# An antibody interface on a muconolactone isomerase domain protein

The surface covered by this antibody Fv combines two helices, a short turn and the neighbouring strands. It belongs to a muconolactone isomerase domain-containing protein from Chloroflexota. All structures and binding effects described here are computed, and none is an experimental finding.

Target sequence: MLFYIKGELREQESLPVEKWLGMVASTWQLIKQLENNGKVLAGGAMIGQRAGCVIVDVDSNEELSDLLTRLPVAGYMNWEVVPLIPADTALESAKWALQQLSLAGTR

Starting heavy and light variable domains: VH: QVQLVQSGAEVKKPGASVKVSCKASGYTFTDYAIHWVRQAPGQGLEWMGNIDPGMGFTNYAEKFKNRVTMTRDTSISTAYMELSRLRSDDTAVYYCARQDGDIGLDYWGQGTLVTVSS VL: DIVMTQSPLSLPVTPGEPASISCRSSQNLLRFNGRNALEWYLQKPGQSPQLLIYKVSNRASGVPDRFSGSGSGTDFTLKISRVEAEDVGVYYCFQSLGRFRTFGQGTKVEIK

The two are predicted to dock like this:
Amino acid sequence: MLFYIKGELREQESLPVEKWLGMVASTWQLIKQLENNGKVLAGGAMIGQRAGCVIVDVDSNEELSDLLTRLPVAGYMNWEVVPLIPADTALESAKWALQQLSLAGTR
Amino acid sequence: QVQLVQSGAEVKKPGASVKVSCKASGYTFTDYAIHWVRQAPGQGLEWMGNIDPGMGFTNYAEKFKNRVTMTRDTSISTAYMELSRLRSDDTAVYYCARQDGDIGLDYWGQGTLVTVSS
Amino acid sequence: DIVMTQSPLSLPVTPGEPASISCRSSQNLLRFNGRNALEWYLQKPGQSPQLLIYKVSNRASGVPDRFSGSGSGTDFTLKISRVEAEDVGVYYCFQSLGRFRTFGQGTKVEIK
Repeated sequence: MLFYIKGELREQESLPVEKWLGMVASTWQLIKQLENNGKVLAGGAMIGQRAGCVIVDVDSNEELSDLLTRLPVAGYMNWEVVPLIPADTALESAKWALQQLSLAGTR
Repeated sequence: QVQLVQSGAEVKKPGASVKVSCKASGYTFTDYAIHWVRQAPGQGLEWMGNIDPGMGFTNYAEKFKNRVTMTRDTSISTAYMELSRLRSDDTAVYYCARQDGDIGLDYWGQGTLVTVSS
Repeated sequence: DIVMTQSPLSLPVTPGEPASISCRSSQNLLRFNGRNALEWYLQKPGQSPQLLIYKVSNRASGVPDRFSGSGSGTDFTLKISRVEAEDVGVYYCFQSLGRFRTFGQGTKVEIK
């Protein structure tokens, strides 16, 4: 199952810089391990923001929830979670829709 | 010195389960994924799955998904692979291997022969 | 599932001569970061497998420079510039793209 995940530090959070940077470093270390194991397909830190995003491939919503809650930054973030379909699936859906329009046009 | 030491050979009957252990030493166990790979007599290598020992997340090959469980005990730096509902075609040598980041499977266990016969 | 296809499956060689093994994947192995997720392993007789090549062309620690890997996308090659007696065994390509991994069938290299 594919998801786009964005985590952004909540504006009202007041954290010492050293504590924040320590949690960020630990979080990216874990994300690198997940990338090596294929559960993170791509991602990065958002330039100029206290935020990051990843594309993940997990077995379930429960696994996704567990993954996010284990991140050191989890308690301080607003999360955006967007389910995705693979590009091949999106392509086949578009082809099907075009065919329906063509059939309607010829009738 | 990185080392993976597996449990000894096992003889099982069809329908039983087997649990193979892989004890790691010489490195921080939770920093490296453990993969399980088997090889039937005279056959090639077959990837079964992996586990992230730090978080416990797994990936299983579709062929084994409903019969395999991969676990670990971080207190003793040991990974486990359990295969249930054994058949004669599960007779194989079972290997554990460590993944070093994006490099690959750099250290392998010695292998564990599992024989399934009636 | 990504299918890995090796050719040849058996490769008898004369010592001192070059050898070449082909590996083809059913899907492009290029990761988003621009690296191809392809490795080569050698299993010598009676031994556990050992990593030879990672990310297509990088030799693992202790691997002699007579081993080289090349290719991209779906087509990859392992070359041995001068085969030695210690190079006998079964060579496997391996894809590590995403969560699921697959080996090729193996290529048995032996001295004729």

One target helix presents Leu30 and Leu34 beside the polar Gln33, Asn36 and Asn37, then turns through Gly38 and Lys39 into the strand carrying Leu41 and Ala42. The other presents Glu63, Asp66, Leu67 and Arg70, while Asp57 and Asp59 form an acidic patch nearby. Antibody residues are marked heavy or light and numbered sequentially along each chain, and all other residues are the target's. Each step is compared with the reference, the best design up to that point, which is initially the starting Fv.

## CDR-H2 and CDR-L3 around the turn

The first step, heavy T58D, replaces a CDR-H2 threonine whose backbone hydrogen-bonds to Lys39. Swapped into the reference, it does not appreciably alter predicted binding and is not kept. The aspartate retains the bond, as a main-chain interaction allows, and the like charge it brings near Asp59 appears to cost little.

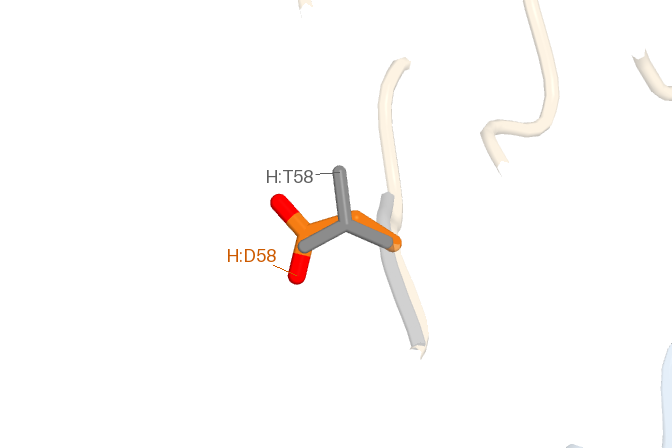
Heavy T58D, with no target residue close enough to draw; in the close-ups the old side chain is gray, the new one orange and target residues blue. Dashes in these pictures mark polar contacts in a single prediction; the text counts only contacts that most of the models share.

Light R101N removes a CDR-L3 arginine that hydrogen-bonds to the backbone of Asn36. It seems inconsequential for modelled binding, so the arginine stays. The asparagine makes no steady contact, but heavy Asp31 now bonds to Gln29, heavy Asp52 rests against Leu34, and light Arg99 bonds to the Asp57 backbone. These gains may offset the lost bond.

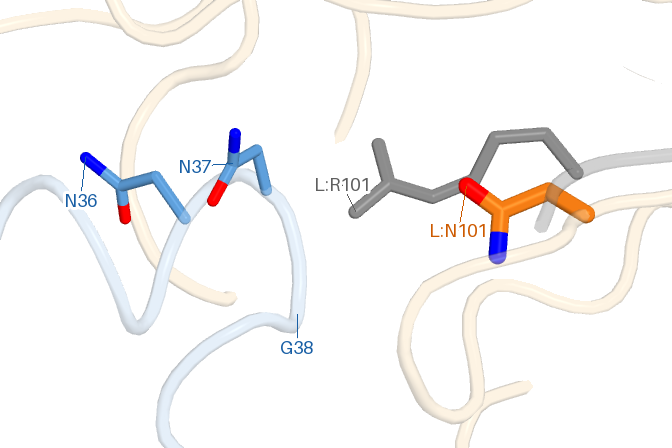
Light R101N beside target Asn36, Asn37 and Gly38.

Heavy Phe57, in CDR-H2, lies across Lys39, Glu63, Asp66 and Leu67. Here heavy F57M keeps predicted binding steady and is not adopted. Methionine retains only the Leu67 contact, which suggests that covering this leucine matters more than the ring's contacts with the charged residues around it.

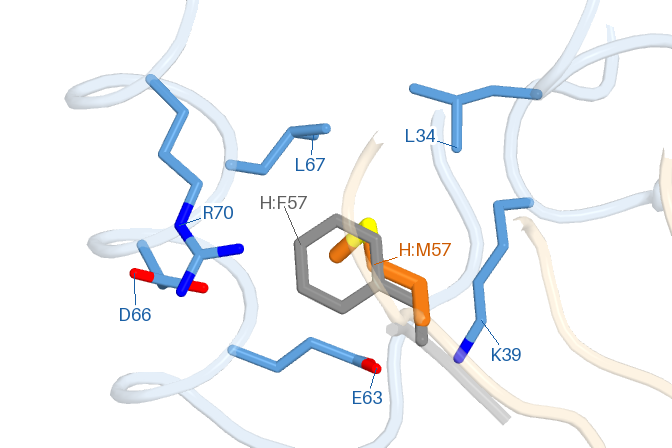
Heavy F57M with target Leu34, Lys39, Glu63, Asp66, Leu67 and Arg70.

Heavy N59I replaces a CDR-H2 asparagine that hydrogen-bonds to Lys39 and the Asn37 backbone. Computed affinity stands about level with that of the reference, which is retained. Isoleucine lies against Asn37, Gly38 and Lys39, while heavy Asn50 takes over the bond to the Asn37 backbone. Heavy Asp52 reaches Leu34, and light Arg99 trades its Gly38 contact for a bond to the Asp57 backbone. Packing can apparently stand in for polar contacts here, at least with help from neighbours.

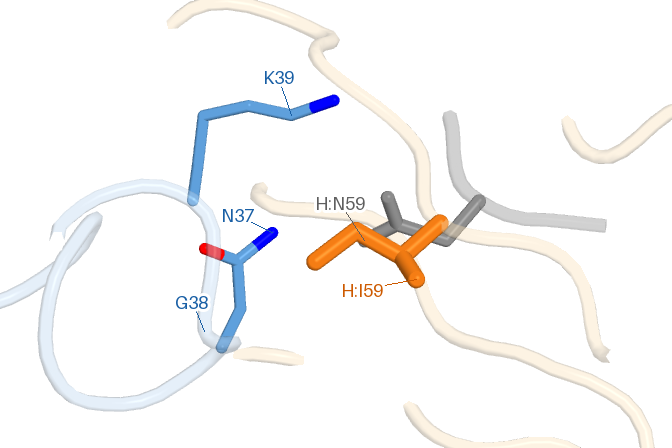
Heavy N59I with target Asn37, Gly38 and Lys39.

## The asparagine pair and the acidic patch

Heavy G101N adds a side chain to a CDR-H3 glycine that only grazes Asn36. Placed in the reference, it leaves predicted binding essentially unchanged and is set aside. The asparagine is just as loosely engaged, so it probably neither helps nor obstructs.

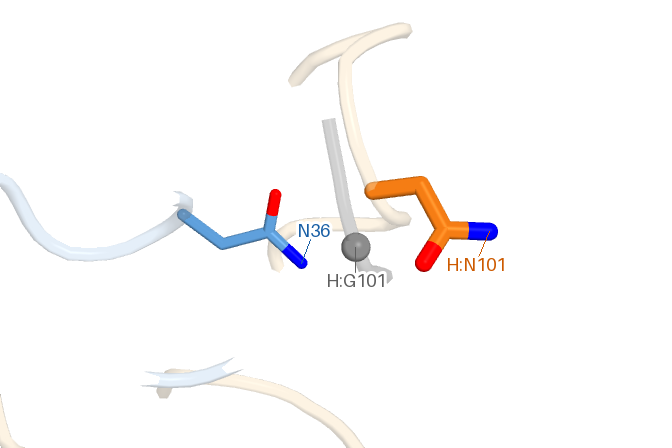
Heavy G101N next to target Asn36.

The next step combines heavy D31G + light R99Y. Heavy Asp31, in CDR-H1, brushes Gln33. Light Arg99, in CDR-L3, lies along Gly38, Lys39 and Asp57 and forms salt bridges with Asp57 and Asp59, despite the nearby positive charge of Lys39. The pair appears strongly unfavorable to predicted binding and is rejected. No reliable bound arrangement emerges. Loss of the salt bridges is a plausible cause, since tyrosine is uncharged, but glycine may also loosen CDR-H1, and the two effects cannot be separated.

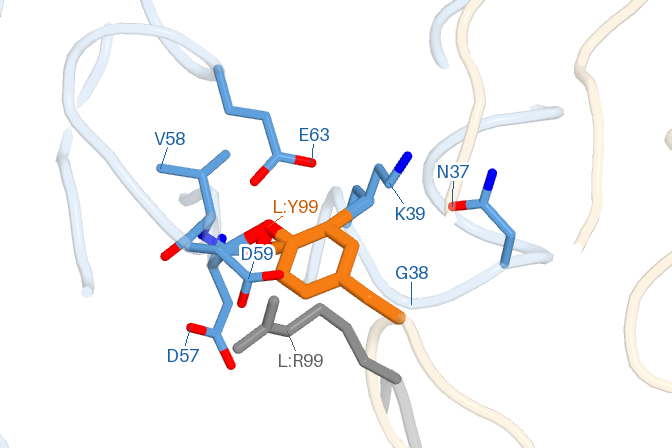
Light R99Y with target Asn37, Gly38, Lys39, Asp57, Val58, Asp59 and Glu63.

Heavy N50S shortens a CDR-H2 residue in marginal contact with Asn37. Modelled binding holds steady, and the reference is unchanged. Serine has no consistent target contact, while heavy Phe57 picks up Leu34. The original contact probably contributes little.

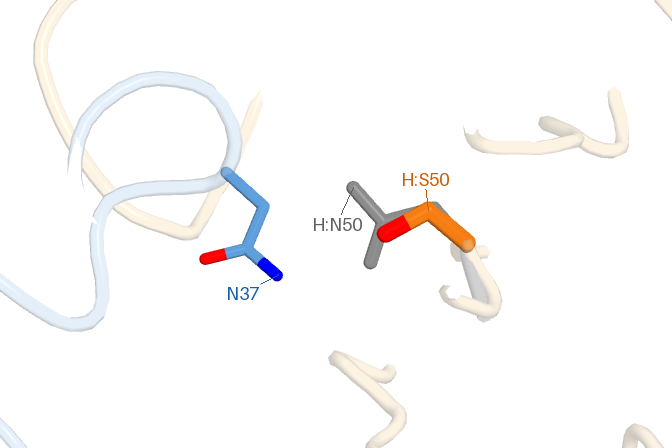
Heavy N50S next to target Asn37.

Light R99K exchanges the arginine that bridges Asp57 and Asp59 for another basic residue. Predicted affinity is on a par with that of the reference, so arginine remains. Lysine reproduces the salt bridges and the packing against Gly38, Lys39 and Asp57, and heavy Phe57 again reaches Leu34. The patch seems to accept a positive charge on a long side chain without requiring a guanidinium group.

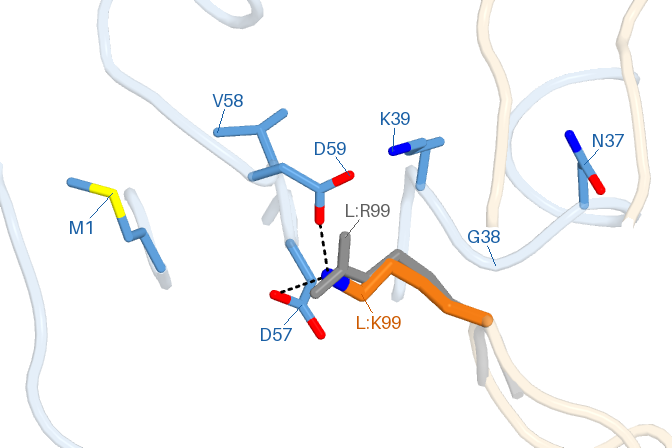
Light R99K with target Met1, Asn37, Gly38, Lys39, Asp57, Val58 and Asp59.

In heavy D102E + light N36T, the CDR-H3 aspartate being replaced skims target Asn36, and the CDR-L1 asparagine has no steady target contact. Swapped into the reference, the pair boosts predicted binding, and this design becomes the new reference. Neither new side chain holds a contact with the target, although heavy Asp31 gains a hydrogen bond to Gln29. The contacts do not explain the gain well. An effect on loop conformation is possible, and neither substitution can be credited alone.

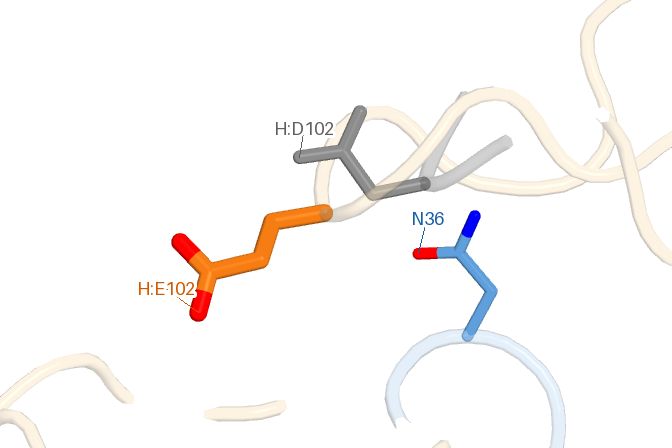
Heavy D102E next to target Asn36.

## CDR-H1 and CDR-H2 on the helices

Heavy A33I enlarges a CDR-H1 alanine that sits against Asn36 and Asn37. It seems favorable to modelled binding and joins heavy D102E + light N36T in the reference. Isoleucine packs against Asn37 alone, heavy Phe57 makes contact with Lys39, and the bond from heavy Asp31 to Gln29 disappears. The larger, branched side chain may fill the space beside Asn37 more snugly, as a polar residue can still offer a useful packing surface.

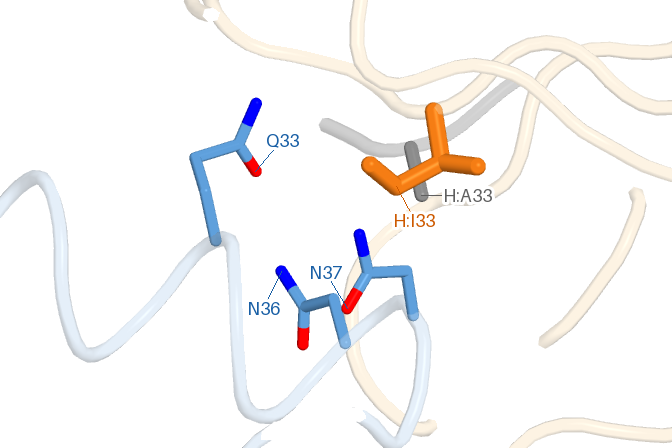
Heavy A33I with target Gln33, Asn36 and Asn37.

Heavy D52Q + G101L enlarges two lightly engaged residues, the CDR-H2 aspartate near Gln33 and Asn37 and the CDR-H3 glycine near Asn36. Here the pair sharply lowers predicted binding and is discarded. Glutamine hydrogen-bonds to Gln33, and leucine lies against Lys32 and Gln33 while its backbone bonds to Asn36. Heavy Phe57, however, loses a contact it has in the reference with Arg70. Added bulk against one helix may shift the antibody on the other, though either substitution could be responsible.

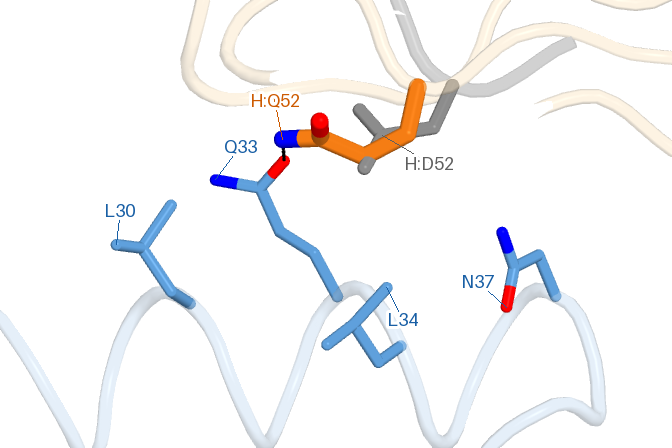
Heavy D52Q with target Leu30, Gln33, Leu34 and Asn37.

Heavy M55P replaces a CDR-H2 methionine whose side chain covers Leu30 and whose backbone hydrogen-bonds to Arg70. Computed affinity falls far below that of the reference, and methionine is kept. The variant cannot be placed on the target with confidence. Proline lacks methionine's reach and constrains the main chain, so it probably disturbs both the hydrophobic contact and the loop shape that presents the bond.

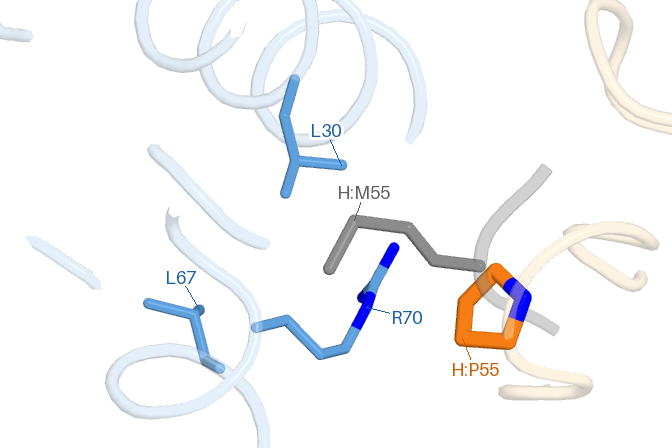
Heavy M55P with target Leu30, Leu67 and Arg70.

## The neighbourhood of Asn36 and the periphery

Light R101I returns to the arginine that bonds to the Asn36 backbone. Introduced into the reference, it impairs predicted binding and is dropped. Isoleucine makes no steady contact, although heavy Ile33 gains one with Gln33. Because asparagine gives up the same bond without penalty, the missing bond is an incomplete explanation. A branched hydrophobe may suit this polar site poorly, with the caveat that the two variants are tested in different references.

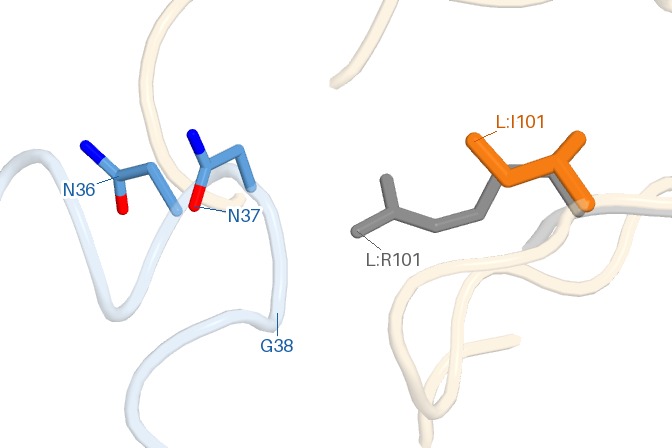
Light R101I beside target Asn36, Asn37 and Gly38.

Heavy F57R + light R101K alters both the ring that now spans Lys39, Glu63, Asp66, Leu67 and Arg70 and the arginine bonded to Asn36. The combination seems highly unfavorable to computed binding and is not carried forward. No dependable complex is obtained. An arginine at heavy 57 could pair with the nearby acids, but it would also put charge over Leu67 and close to Lys39 and Arg70. That mismatch is a plausible cause, although the lysine is never tested alone and may contribute.

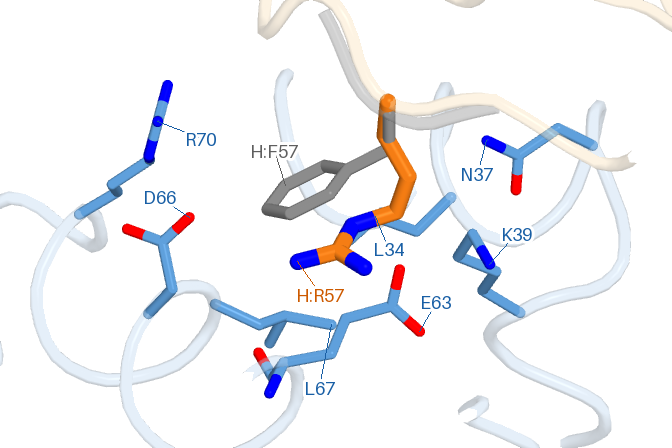
Heavy F57R, laid onto the earlier design's pose, with target Leu34, Asn37, Lys39, Glu63, Asp66, Leu67 and Arg70.

Heavy G101T revisits the glycine at the edge of Asn36. Here the substitution lowers predicted binding, so glycine stays. Threonine both packs against Asn36 and hydrogen-bonds to it, but heavy Gln99 loses its own packing there and heavy Phe57 loses Lys39. The loosely engaged asparagine is tolerated at this position, whereas threonine and leucine press on the helix and both appear in poorer designs. New contact here may therefore come at the expense of better contacts elsewhere.

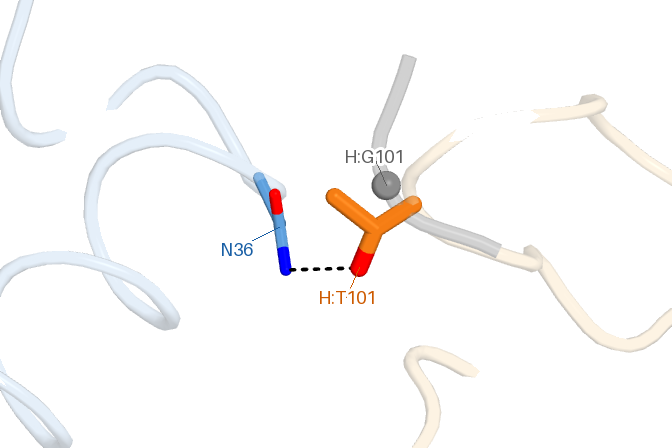
Heavy G101T next to target Asn36.

Light R31K + V56A changes positions in CDR-L1 and CDR-L2 that have no steady contact with the target. Predicted affinity stands roughly level with that of the reference, and the pair is not retained. The new residues also stay clear of the target, consistent with modest changes outside the interface having little effect.

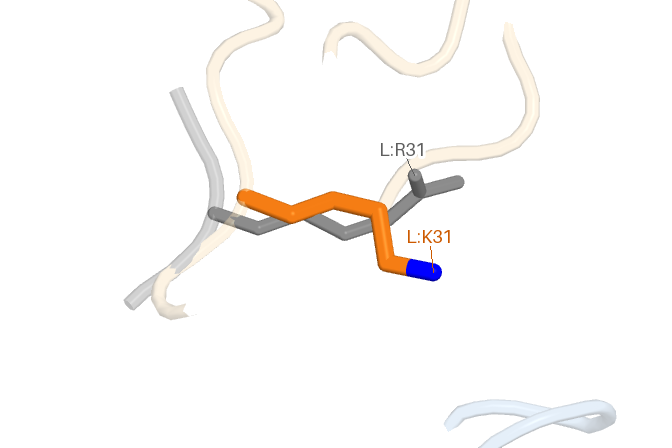
Light R31K, with no target residue close enough to draw.

Heavy T30S + D52S replaces a CDR-H1 threonine whose backbone bonds to Gln33 and the aspartate that grazes Gln33 and Asn37. Swapped into the reference, the pair weakens predicted binding and is rejected. Heavy Ser30 preserves the backbone bond, while heavy Ser52 lies against Gln33 and hydrogen-bonds to Asn37, so the contacts do not account for the decline. The aspartate may help to organize its loop, but it is never replaced on its own.

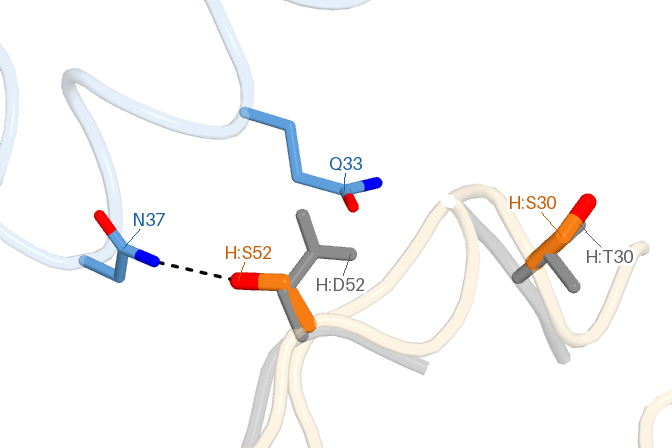
Heavy T30S + D52S with target Gln33 and Asn37.

## The interface as a whole

The best design carries heavy A33I + heavy D102E + light N36T. It is predicted to bind far better than the starting Fv, and its interface is modelled with moderate confidence.

Its sequence is: VH: QVQLVQSGAEVKKPGASVKVSCKASGYTFTDYIIHWVRQAPGQGLEWMGNIDPGMGFTNYAEKFKNRVTMTRDTSISTAYMELSRLRSDDTAVYYCARQDGEIGLDYWGQGTLVTVSS VL: DIVMTQSPLSLPVTPGEPASISCRSSQNLLRFNGRTALEWYLQKPGQSPQLLIYKVSNRASGVPDRFSGSGSGTDFTLKISRVEAEDVGVYYCFQSLGRFRTFGQGTKVEIK

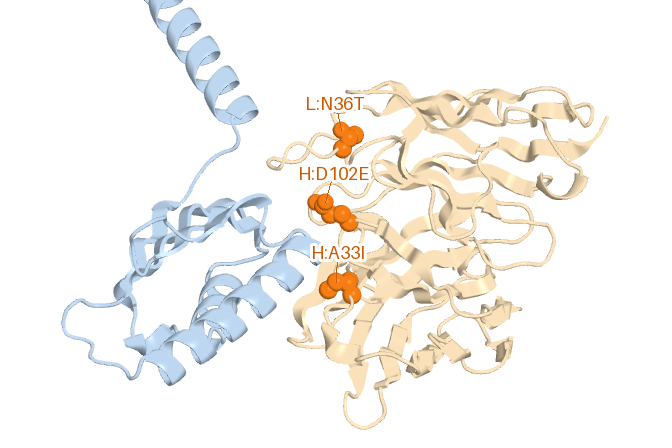
The whole final complex, with the target pale blue, the binder pale orange and the side chains that differ from the start shown as orange spheres.

The predictions favor hydrophobic cover for the exposed leucines, with methionine at heavy 55 over Leu30 and phenylalanine or methionine at heavy 57 over Leu67. They also favor isoleucine over alanine at heavy 33, against Asn37, and support arginine or lysine at light 99, facing Asp57 and Asp59. Heavy Glu102 and light Thr36 are favored as a pair, without an evident direct contact.

Polar contacts complete the modelled interface. The backbones of heavy 30 and 31 bond to Gln33, that of heavy 55 to Arg70 and that of heavy 58 to Lys39. Heavy Gln99 and light Arg101 bond to the Asn36 backbone, and heavy Asn59 to Asn37 and Lys39, although isoleucine also serves at heavy 59. Light Phe32 covers Leu41 and Ala42, but its importance is untested.

The predictions disfavor proline at heavy 55, threonine at heavy 101 and isoleucine at light 101, where a polar residue is preferred. Less certainly, since the evidence comes from paired substitutions, they argue against removing the charge at light 99, placing arginine at heavy 57, putting leucine at heavy 101 or replacing heavy Asp52. On this surface, an added hydrogen bond to the Gln33–Asn37 stretch is not by itself a sign of stronger predicted binding.